# Editing an antibody Fv against a TfoX N-terminal domain-containing protein

The target was a TfoX N-terminal domain-containing protein from Bacillaceae.

Target sequence: MEGTIERFESLRTELINHYEATKGSIFGHKGLKVQGKVFVFYNEPNIVVKLKSDDVVRALKLNGAKNFDPMGGKPMREWVEIPYGDHQQWFEYSLKGMAYVKSLLKK

Starting Fv, numbered sequentially along each chain: VH: QVQLVQSGAEVKKPGASVKVSCKASGYTFNESLMHWVRQAPGQGLEWMGEIIAKFGYANYNEKFKSRVTMTRDTSTSTVYMELSSLRSEDTAVYYCARSEKKGKKMLWGQGTTVTVSS VL: DIQMTQSPSSLSASVGDRVTITCRASQGKKSNRAWYQQKPGKAPKLLIYSASKLQTGVPSRFSGSGSGTDFTFTISSLQPEDIATYYCQQRDFLQWTFGQGTKLEIK

Predicted complex (target, then binder):
């Protein structure tokens, strides 16, 4: 899996270096925070990103993407798991997730 | 010796397109966040968008989104801005800029004059 | 959308005067605010970032401050070489916004 964790670490580095993201974790997964809230995390070999509803609809059109369902049977409506096969889209959706979570925190 | 060198001046007719280049030298291109900013004669600065060199992902100012495309070529350390459907109002100097350390440092190209006239 | 209102649009002052230029942003934070100097035929030059921090090599007569939606740029004692147009900027996530500019002239 030479590309999976390396791809996530690359996007993590870019989001931290160029934007407001900081390192974080959730449920033992490496992730990124904006203003203290996680917007994306690595769930090998995929990422899981929090998105507003119209971006959820768009992300679910990606091959193999699905709502995150860690317990089996209770999909989380705002969290989309995006497989490594779509890794070219990971950065775009991570930015969308960052924007969404940032928008929820204050006006 | 860190520089951003832009392509030369352009004269275009309304309806045409222009593609301005910005070549980086003296530092690592692949970790750059590059911006395009224009300035019409006697007017202020207007941000057009940005591109992340590593991923080739661009974010555009909504004003230009339908007409602008930003791309990069990592093998030549060059970013490009293409503006289509030109109008006389697009006459301006177009600058590329690199932000560094979350904008604590800025490096600007010399500017490219684009003149749109019939 | 972020709205930036910079005032005044032009200013005439004498050498040695204290000069103040103001910007009002509809939203945003101190960490996102910058001031630029631009001389005719030249690219803009960053003077101040994060509202109040001087860029390396910028004389100490330049300063920035601000709170909430308002921020200011001050030249404590105007020098002849300070003739330029000055721009405020806000660097929001995925959006840069510049003020309209202030043309500064010597009487």
């Amino acid at each position: 899996m030479e590309g999976t964790i390396e791809r996530f670490e690359s996007l993590r580095t870019e989001l931290i270096n160029h934007y407001e993201a900081t390192k974080g974790s959730i449920f033992g997964h490496k992730g990124l925070k904006v203003q203290g809230k996680v917007f994306v995390f690595y769930n090998e070999p995929n990422i899981v990103v929090k998105l507003k509803s119209d971006d959820v609809v768009r992300a679910l059109k990606l091959n193999g993407a699905k709502n995150f369902d860690p317990m089996g049977g209770k999909p989380m409506r705002e969290w989309v798991e995006i497989p490594y096969g779509d890794h070219q889209q990971w950065f775009e959706y991570s930015l969308k997730g960052m924007a969404y979570v940032k928008s929820l925190l204050k006006k | 010796q860190v520089q951003l060198v832009q392509s030369g001046a352009e004269v275009k007719k309304p309806g045409a397109s222009v593609k301005v280049s910005c070549k980086a030298s003296g530092y690592t291109f692949n970790e750059s966040l590059m911006h395009w900013v224009r300035q019409a004669p006697g007017q202020g600065l207007e941000w057009m968008g940005e591109i992340i060199a590593k991923f080739g992902y661009a974010n555009y100012n909504e004003k230009f989104k339908s007409r602008v495309t930003m791309t990069r070529d990592t093998s030549t350390s060059t970013v490009y801005m293409e503006l289509s459907s030109l109008r006389s109002e697009d006459t301006a100097v177009y600058y590329c800029a690199r932000s560094e350390k979350k904008g604590k440092k800025m490096l600007w190209g010399q500017g490219t004059t684009v003149t749109v006239s019939s | 959308d972020i709205q930036m209102t910079q005032s005044p649009s032009s200013l005439s002052a004498s050498v040695g005067d204290r000069v103040t230029i103001t910007c009002r942003a509809s939203q945003g934070k101190k960490s996102n605010r910058a001031w630029y100097q631009q001389k005719p035929g030249k690219a803009p030059k960053l003077l101040i970032y994060s509202a109040s921090k001087l860029q390396t090599g910028v004389p100490s007569r330049f300063s920035g401050s601000g709170s909430g939606t308002d921020f200011t740029f001050t030249i404590s004692s105007l020098q002849p070489e300070d003739i330029a147009t000055y721009y405020c900027q806000q660097r929001d996530f995925l959006q840069w916004t510049f003020g309209q500019g202030t043309k500064l002239e010597i009487k």

All structures and binding outcomes were predicted by computation, and none was measured experimentally.

## 1. Heavy-chain Ala58Tyr

The edit Ala58Tyr was made to the heavy chain, and the predicted outcome for binding was a steep decline. This CDR-H2 alanine had no stable contact with the target, yet the mutant could not be placed on the target with confidence. A bulky aromatic ring may have been too large for the site. The starting design remained the baseline.

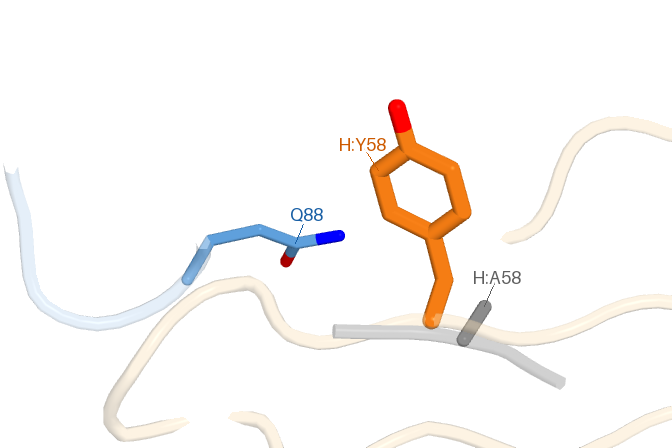
Heavy-chain Ala58Tyr, with the old side chain in gray, the new one in orange and target Gln88 in blue. Only one of the repeated predictions is pictured each time, with dashes for its possible hydrogen bonds; only those that persist from model to model count as bonds in the text.

## 2. Heavy-chain Phe55Tyr

Per the model, heavy-chain Phe55Tyr probably impaired recognition of the target severely. The phenylalanine had rested against target Arg7, Ser10, Leu11, Glu14 and Phe91, whereas the mutant had no reliable binding orientation. Tyrosine adds only a hydroxyl, but burying that group without a hydrogen-bond partner is costly, which could explain the loss.

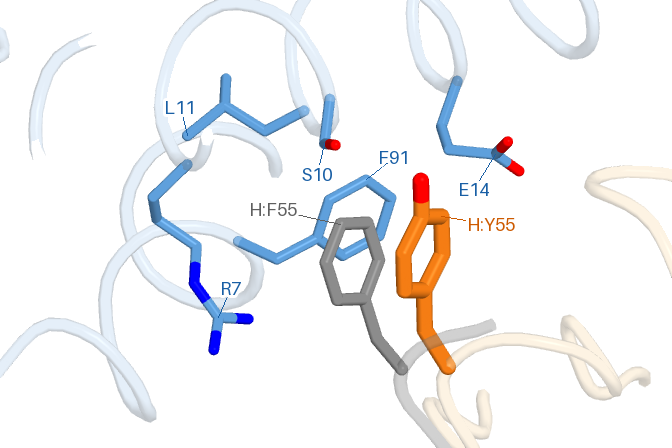
Heavy-chain Phe55Tyr, overlaid on the earlier design's pose, with target Arg7, Ser10, Leu11, Glu14 and Phe91.

## 3. Light-chain Lys29Ile

Light-chain Lys29Ile likely disfavored complex formation, by a large predicted margin. The CDR-L1 lysine had only grazed target Gln35, and no dependable complex emerged with isoleucine. So faint a contact did not explain so large an effect.

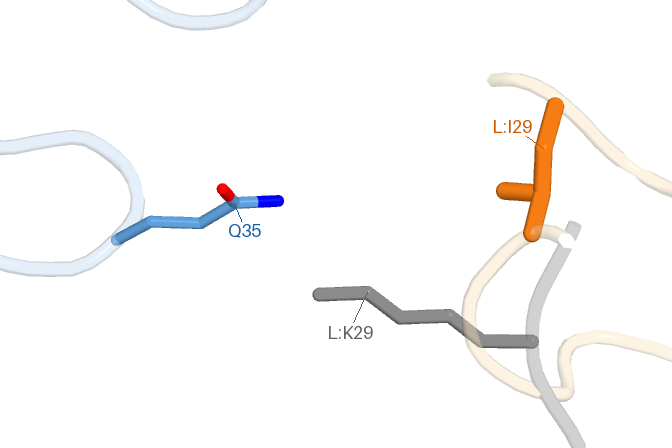
Light-chain Lys29Ile, superimposed on the earlier design's pose, with target Gln35.

## 4. Heavy-chain Leu33Gln

The heavy chain received Leu33Gln, and predicted binding declined sharply. This CDR-H1 leucine had lain against target His18, but with glutamine the placement of the Fv became uncertain. Exchanging the branched hydrocarbon tip for a polar amide may have removed a useful surface for the histidine ring.

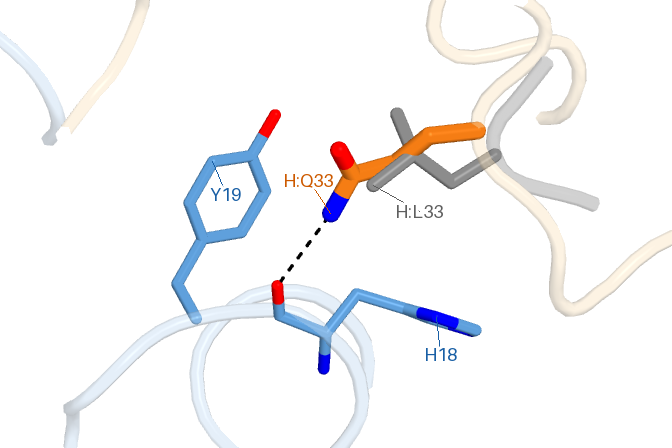
Heavy-chain Leu33Gln with target His18 and Tyr19.

## 5. Heavy-chain Lys102Gly

According to the model, heavy-chain Lys102Gly probably weakened recognition greatly. The CDR-H3 lysine had hydrogen-bonded to the backbone of target Ile16 and leaned on Asn17. The mutant gave no convincing arrangement with the target. Glycine removes the side chain and frees the backbone, so both lost contacts and a looser loop may have contributed.

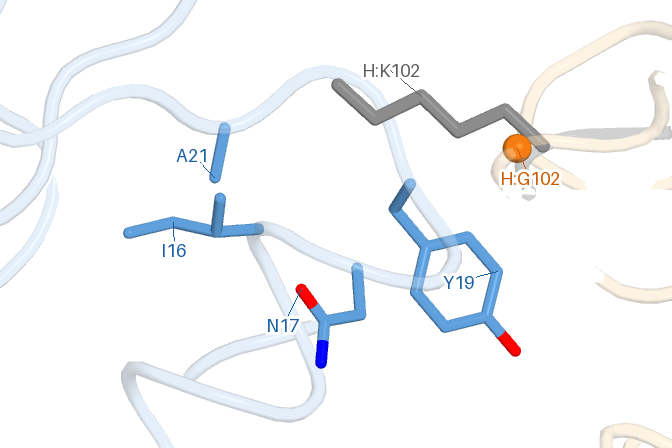
Heavy-chain Lys102Gly, overlaid on the earlier design's pose, with target Ile16, Asn17, Tyr19 and Ala21.

## 6. Heavy-chain Glu31Tyr

Heavy-chain Glu31Tyr was predicted to disfavor complex formation strongly. The glutamate had made a backbone hydrogen bond to target His18, and the mutant could not be positioned reliably. Tyrosine could in principle make the same backbone bond, so the contact alone did not account for the result. The baseline was still the starting design.

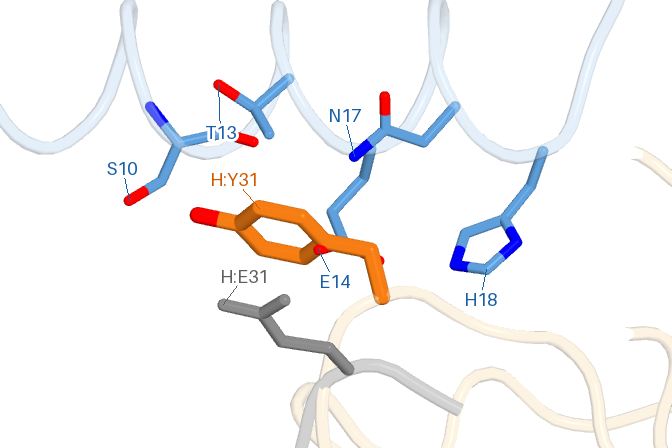
Heavy-chain Glu31Tyr, superimposed on the earlier design's pose, with target Ser10, Thr13, Glu14, Asn17 and His18.

## 7. Heavy-chain Leu33Lys

Leu33Lys was introduced into the heavy chain, and the predicted outcome for binding was a large improvement. Lysine kept the contact that leucine had made with target His18 and added a hydrogen bond to that residue's backbone. Its hydrocarbon stem can lie along a ring while its amino group reaches a carbonyl oxygen.

The interface also changed elsewhere. Heavy-chain Glu50 settled against target Tyr19, heavy-chain Phe55 gained a backbone hydrogen bond to target His87, and heavy-chain Tyr57 hydrogen-bonded to target Ser10. The bonds from heavy-chain Glu31 to target His18 and from heavy-chain Lys102 to target Ile16 disappeared. The gain may therefore have reflected a repositioned Fv more than one new bond. This mutant became the baseline.

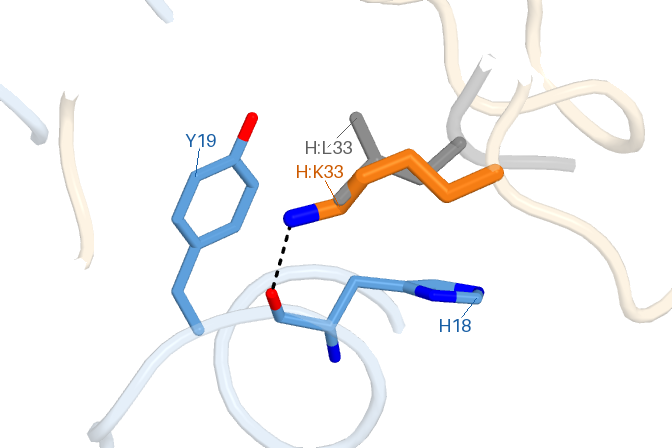
Heavy-chain Leu33Lys with target His18 and Tyr19.

## 8. Heavy-chain Lys33Phe

Per the model, heavy-chain Lys33Phe probably impaired recognition severely. Lysine had both touched target His18 and bonded to its backbone, whereas the mutant had no well-defined binding mode. Phenylalanine offers no side-chain hydrogen-bond donor, and its broad, rigid ring may have fitted poorly where an aliphatic chain had lain.

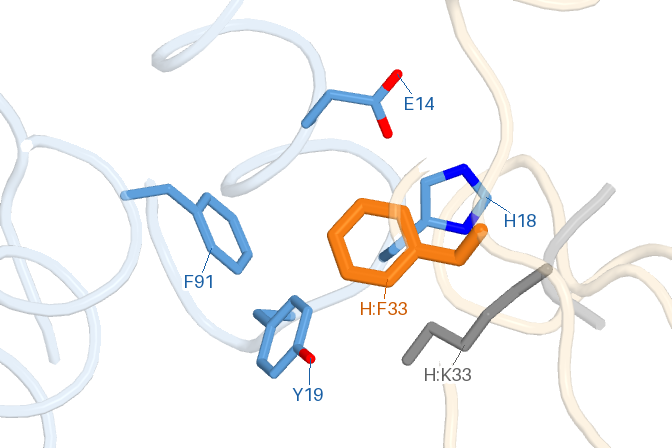
Heavy-chain Lys33Phe with target Glu14, His18, Tyr19 and Phe91.

## 9. Light-chain Phe93Tyr

Light-chain Phe93Tyr likely disfavored complex formation, and the computed loss was large. The CDR-L3 phenylalanine had contacted target Glu20, Met98, Ala99 and Lys102. Tyrosine retained these neighbors and added target Tyr19.

However, heavy-chain Phe55 and Tyr57 lost their interactions with target His87, and heavy-chain Ala58 lost a backbone hydrogen bond that it made to target Gln88 in this baseline. Accommodating the longer side chain may have tilted CDR-H2 away from its partners.

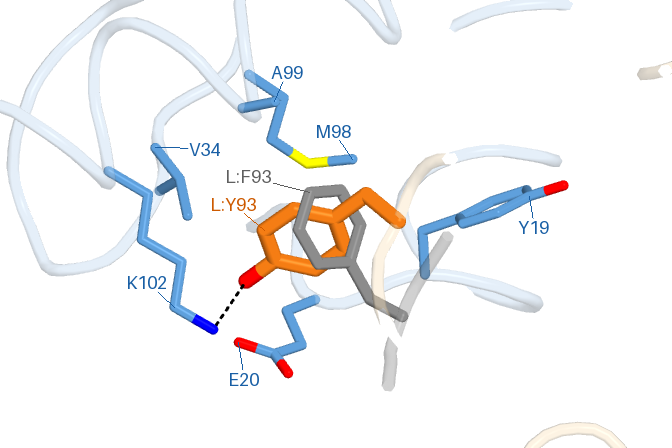
Light-chain Phe93Tyr with target Tyr19, Glu20, Val34, Met98, Ala99 and Lys102.

## 10. Heavy-chain Lys33Ser

The edit Lys33Ser was made to the heavy chain, and predicted binding fell steeply. No trustworthy complex was obtained. Serine can donate a hydrogen bond, but it was presumably too short either to reach the backbone of target His18 or to lie against that residue as lysine had.

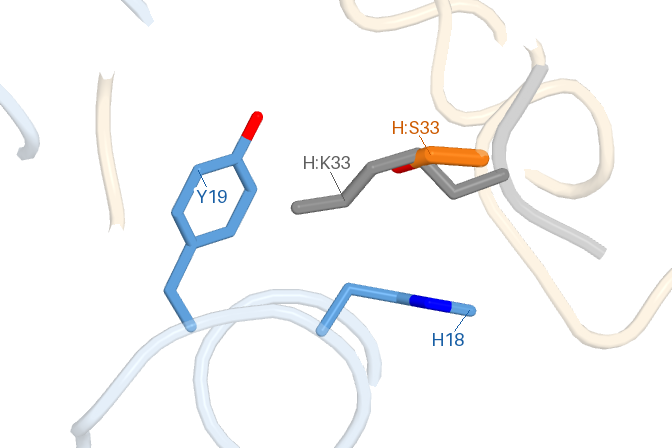
Heavy-chain Lys33Ser, overlaid on the earlier design's pose, with target His18 and Tyr19.

## 11. Heavy-chain Ala58Asn

In the model, heavy-chain Ala58Asn probably made recognition much poorer. The alanine's backbone hydrogen bond to target Gln88 gave way to a glancing contact between asparagine and target Phe91. Heavy-chain Phe55 and Tyr57 lost their interactions with target His87, and heavy-chain Asn59 left target Phe91.

A new contact between light-chain Leu94 and target Ala99 did not compensate. The larger side chain seemed to have displaced a whole stretch of CDR-H2.

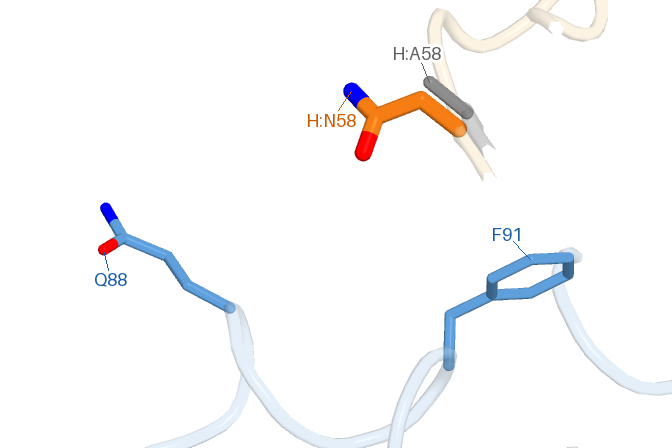
Heavy-chain Ala58Asn with target Gln88 and Phe91.

## 12. Heavy-chain Ala58Thr

Heavy-chain Ala58Thr was computed to disfavor complex formation strongly. Threonine likewise lost the bond to target Gln88 and merely brushed Phe91. The same interactions with target His87 vanished, and heavy-chain Glu50 no longer nestled against target Tyr19.

Tyrosine, asparagine and threonine differ in chemistry, but all are larger than alanine. Their shared outcome suggested that a small side chain let the backbone approach the target here.

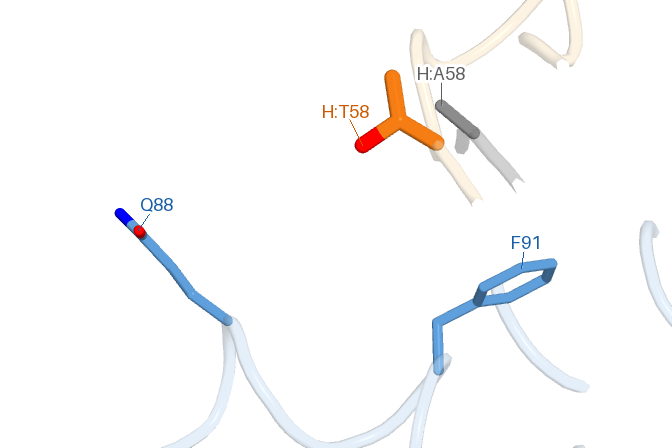
Heavy-chain Ala58Thr with target Gln88 and Phe91.

## 13. Heavy-chain Tyr57Trp

The heavy chain received Tyr57Trp, and the predicted outcome for binding was an improvement. Tyrosine had hydrogen-bonded to target Ser10 and rested against Leu11, Glu14, His87 and Phe91. Tryptophan lay against all of these residues, exchanging the Ser10 bond for one to the backbone of target His87.

Heavy-chain Phe55 lost its own bond to that histidine, and heavy-chain Asn59 lost contact with target Phe91. The broader indole, which carries an NH donor, may have filled this partly hydrophobic site well enough to outweigh those losses. The edit joined heavy-chain Leu33Lys in the baseline.

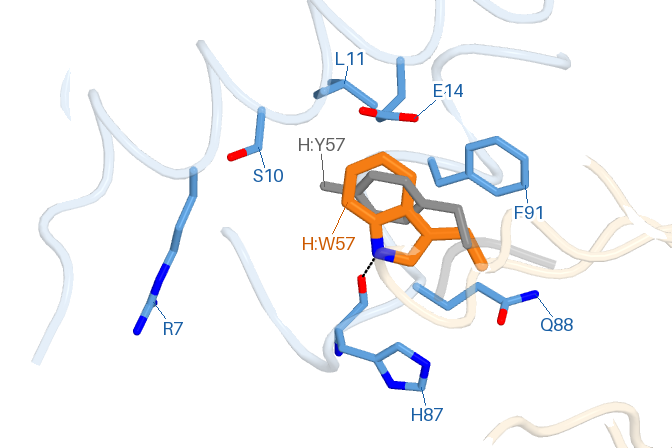
Heavy-chain Tyr57Trp with target Arg7, Ser10, Leu11, Glu14, His87, Gln88 and Phe91.

## 14. Light-chain Phe93Val

Per the model, light-chain Phe93Val probably enhanced recognition of the target. In this baseline, phenylalanine had spanned target Tyr19, Glu20, Met98, Ala99 and Lys102. Valine confined itself to target Leu95, Met98 and Ala99, a hydrophobic patch on a helix.

Heavy-chain Lys102 regained its bond to the backbone of target Ile16 and met Tyr19, while heavy-chain Ile52 lost contact with that tyrosine. Taken with light-chain Phe93Tyr, the result suggested that a compact nonpolar group seated the Fv better than a long aromatic one. The edit was carried into the baseline.

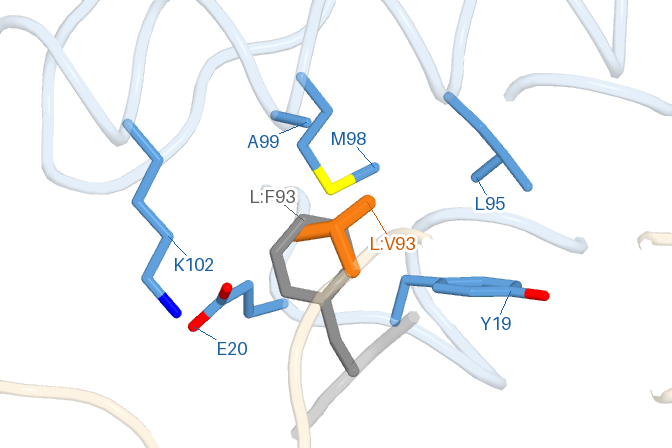
Light-chain Phe93Val with target Tyr19, Glu20, Leu95, Met98, Ala99 and Lys102.

## 15. Light-chain Leu94Pro

Light-chain Leu94Pro likely disfavored complex formation, with a large predicted loss. Leucine had covered target Leu95, Lys96 and Ala99, whereas proline only skimmed Leu95 and Ala99. Heavy-chain Trp57 lost its hold on target His87, and heavy-chain Ala58 lost its bond to target Gln88.

Heavy-chain Glu62 gained a salt bridge with target Lys96 but also approached the like-charged target Glu92. Proline's short reach and constrained backbone may have removed a hydrophobic support and let the Fv shift.

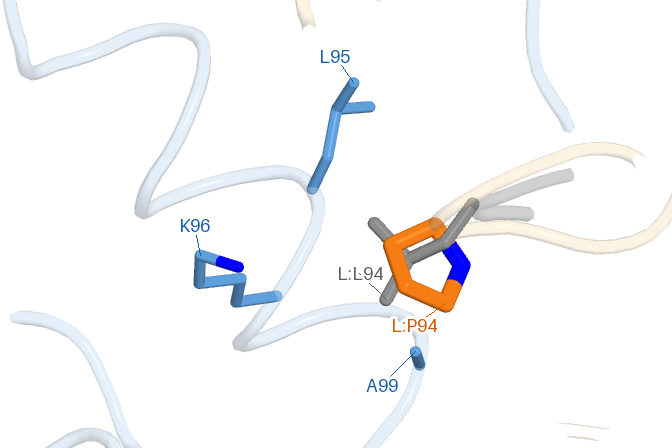
Light-chain Leu94Pro with target Leu95, Lys96 and Ala99.

## 16. Light-chain Ser31Arg

Ser31Arg was introduced into the light chain, and predicted binding showed essentially no change. The serine had no persistent target contact, and arginine made only marginal contact with target Gln35. The added charge apparently found no useful partner at this edge of the interface, and the edit was not retained.

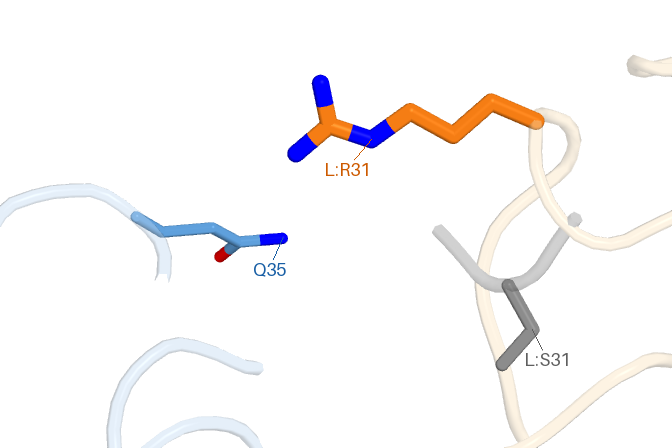
Light-chain Ser31Arg, with the old binder overlaid on the new pose, and target Gln35.

## 17. Heavy-chain Lys33Leu

According to the model, the heavy-chain reversion Lys33Leu probably left recognition intact. Leucine kept lysine's contacts with target His18 and Tyr19 but lacked the hydrogen bond to the His18 backbone. Heavy-chain Ile52 also lost contact with that histidine.

Lysine's large earlier advantage thus depended on its surroundings. With heavy-chain Trp57 and light-chain Val93 present, the interface may have been sufficiently supported without that bond. The baseline kept lysine.

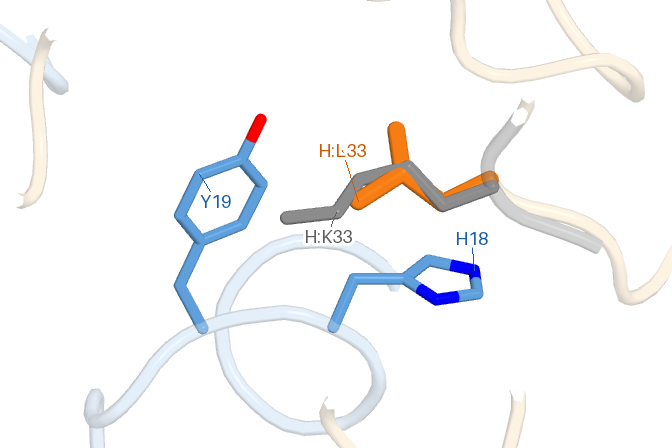
Heavy-chain Lys33Leu with target His18 and Tyr19.

## 18. Light-chain Gly28Asp

Light-chain Gly28Asp was predicted to leave complex formation largely unaffected. Glycine had made a faint contact with target Lys106, but aspartate formed no lasting contact despite its complementary charge. Target Lys102 gained hydrogen bonds with light-chain Ser31 and the backbones of light-chain Lys29 and Lys30. These may have done little more than replace bonds to water. The baseline was unchanged.

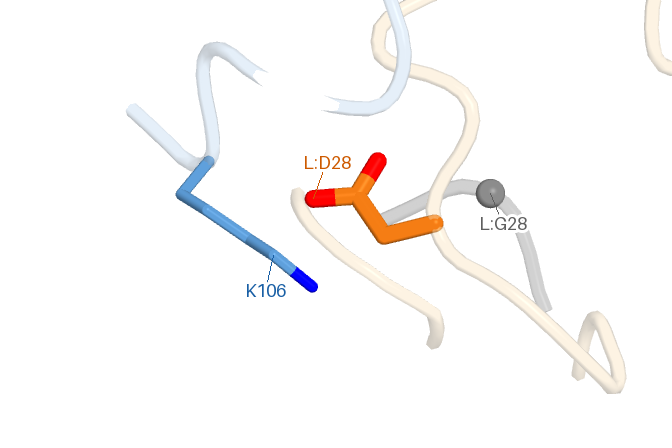
Light-chain Gly28Asp with target Lys106.

## The final design and the target's preferences

The best design combined heavy-chain Leu33Lys + Tyr57Trp with light-chain Phe93Val. It was predicted to bind far better than the starting Fv, and its interface was modelled with confidence.

Final sequence: VH: QVQLVQSGAEVKKPGASVKVSCKASGYTFNESKMHWVRQAPGQGLEWMGEIIAKFGWANYNEKFKSRVTMTRDTSTSTVYMELSSLRSEDTAVYYCARSEKKGKKMLWGQGTTVTVSS VL: DIQMTQSPSSLSASVGDRVTITCRASQGKKSNRAWYQQKPGKAPKLLIYSASKLQTGVPSRFSGSGSGTDFTFTISSLQPEDIATYYCQQRDVLQWTFGQGTKLEIK

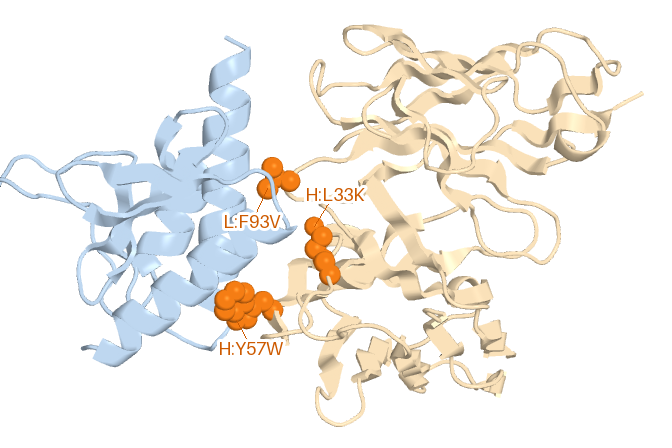
The whole final complex, with the target in pale blue, the binder in pale orange and the side chains that differ from the start as orange spheres.

The predictions favored an interface built around CDR-H2. Heavy-chain position 57 did best with tryptophan, which bridged target Ser10, Leu11 and Glu14 on one side and His87 and Phe91 on the other. Heavy-chain position 55 preferred phenylalanine to tyrosine, and position 58 preferred a small alanine whose backbone bonded to target Gln88. Heavy-chain Glu50, Ile52 and Asn59 also contacted the target in the final complex, although they were never varied.

Around target His18 and Tyr19, the predictions favored a substantial aliphatic segment at heavy-chain position 33, where lysine and leucine were about equal in the final background. They also favored keeping heavy-chain Lys102, which bonded to the backbones of target Ile16 and Tyr19. On the helical patch of target Leu95, Met98 and Ala99, they favored aliphatic side chains: compact valine at light-chain position 93 and leucine at 94.

The changes to avoid, by these predictions, were enlarging heavy-chain Ala58, adding a hydroxyl to phenylalanine at heavy-chain 55 or light-chain 93, and placing glutamine, serine or phenylalanine at heavy-chain 33. Glycine at heavy-chain 102 and proline at light-chain 94 were also strongly disfavored, as were, for less evident reasons, tyrosine at heavy-chain 31 and isoleucine at light-chain 29. Extra charges in CDR-L1 brought no clear predicted benefit. Overall, the predictions favored side chains sized to the target's nonpolar patches, supported by hydrogen bonds to its backbone.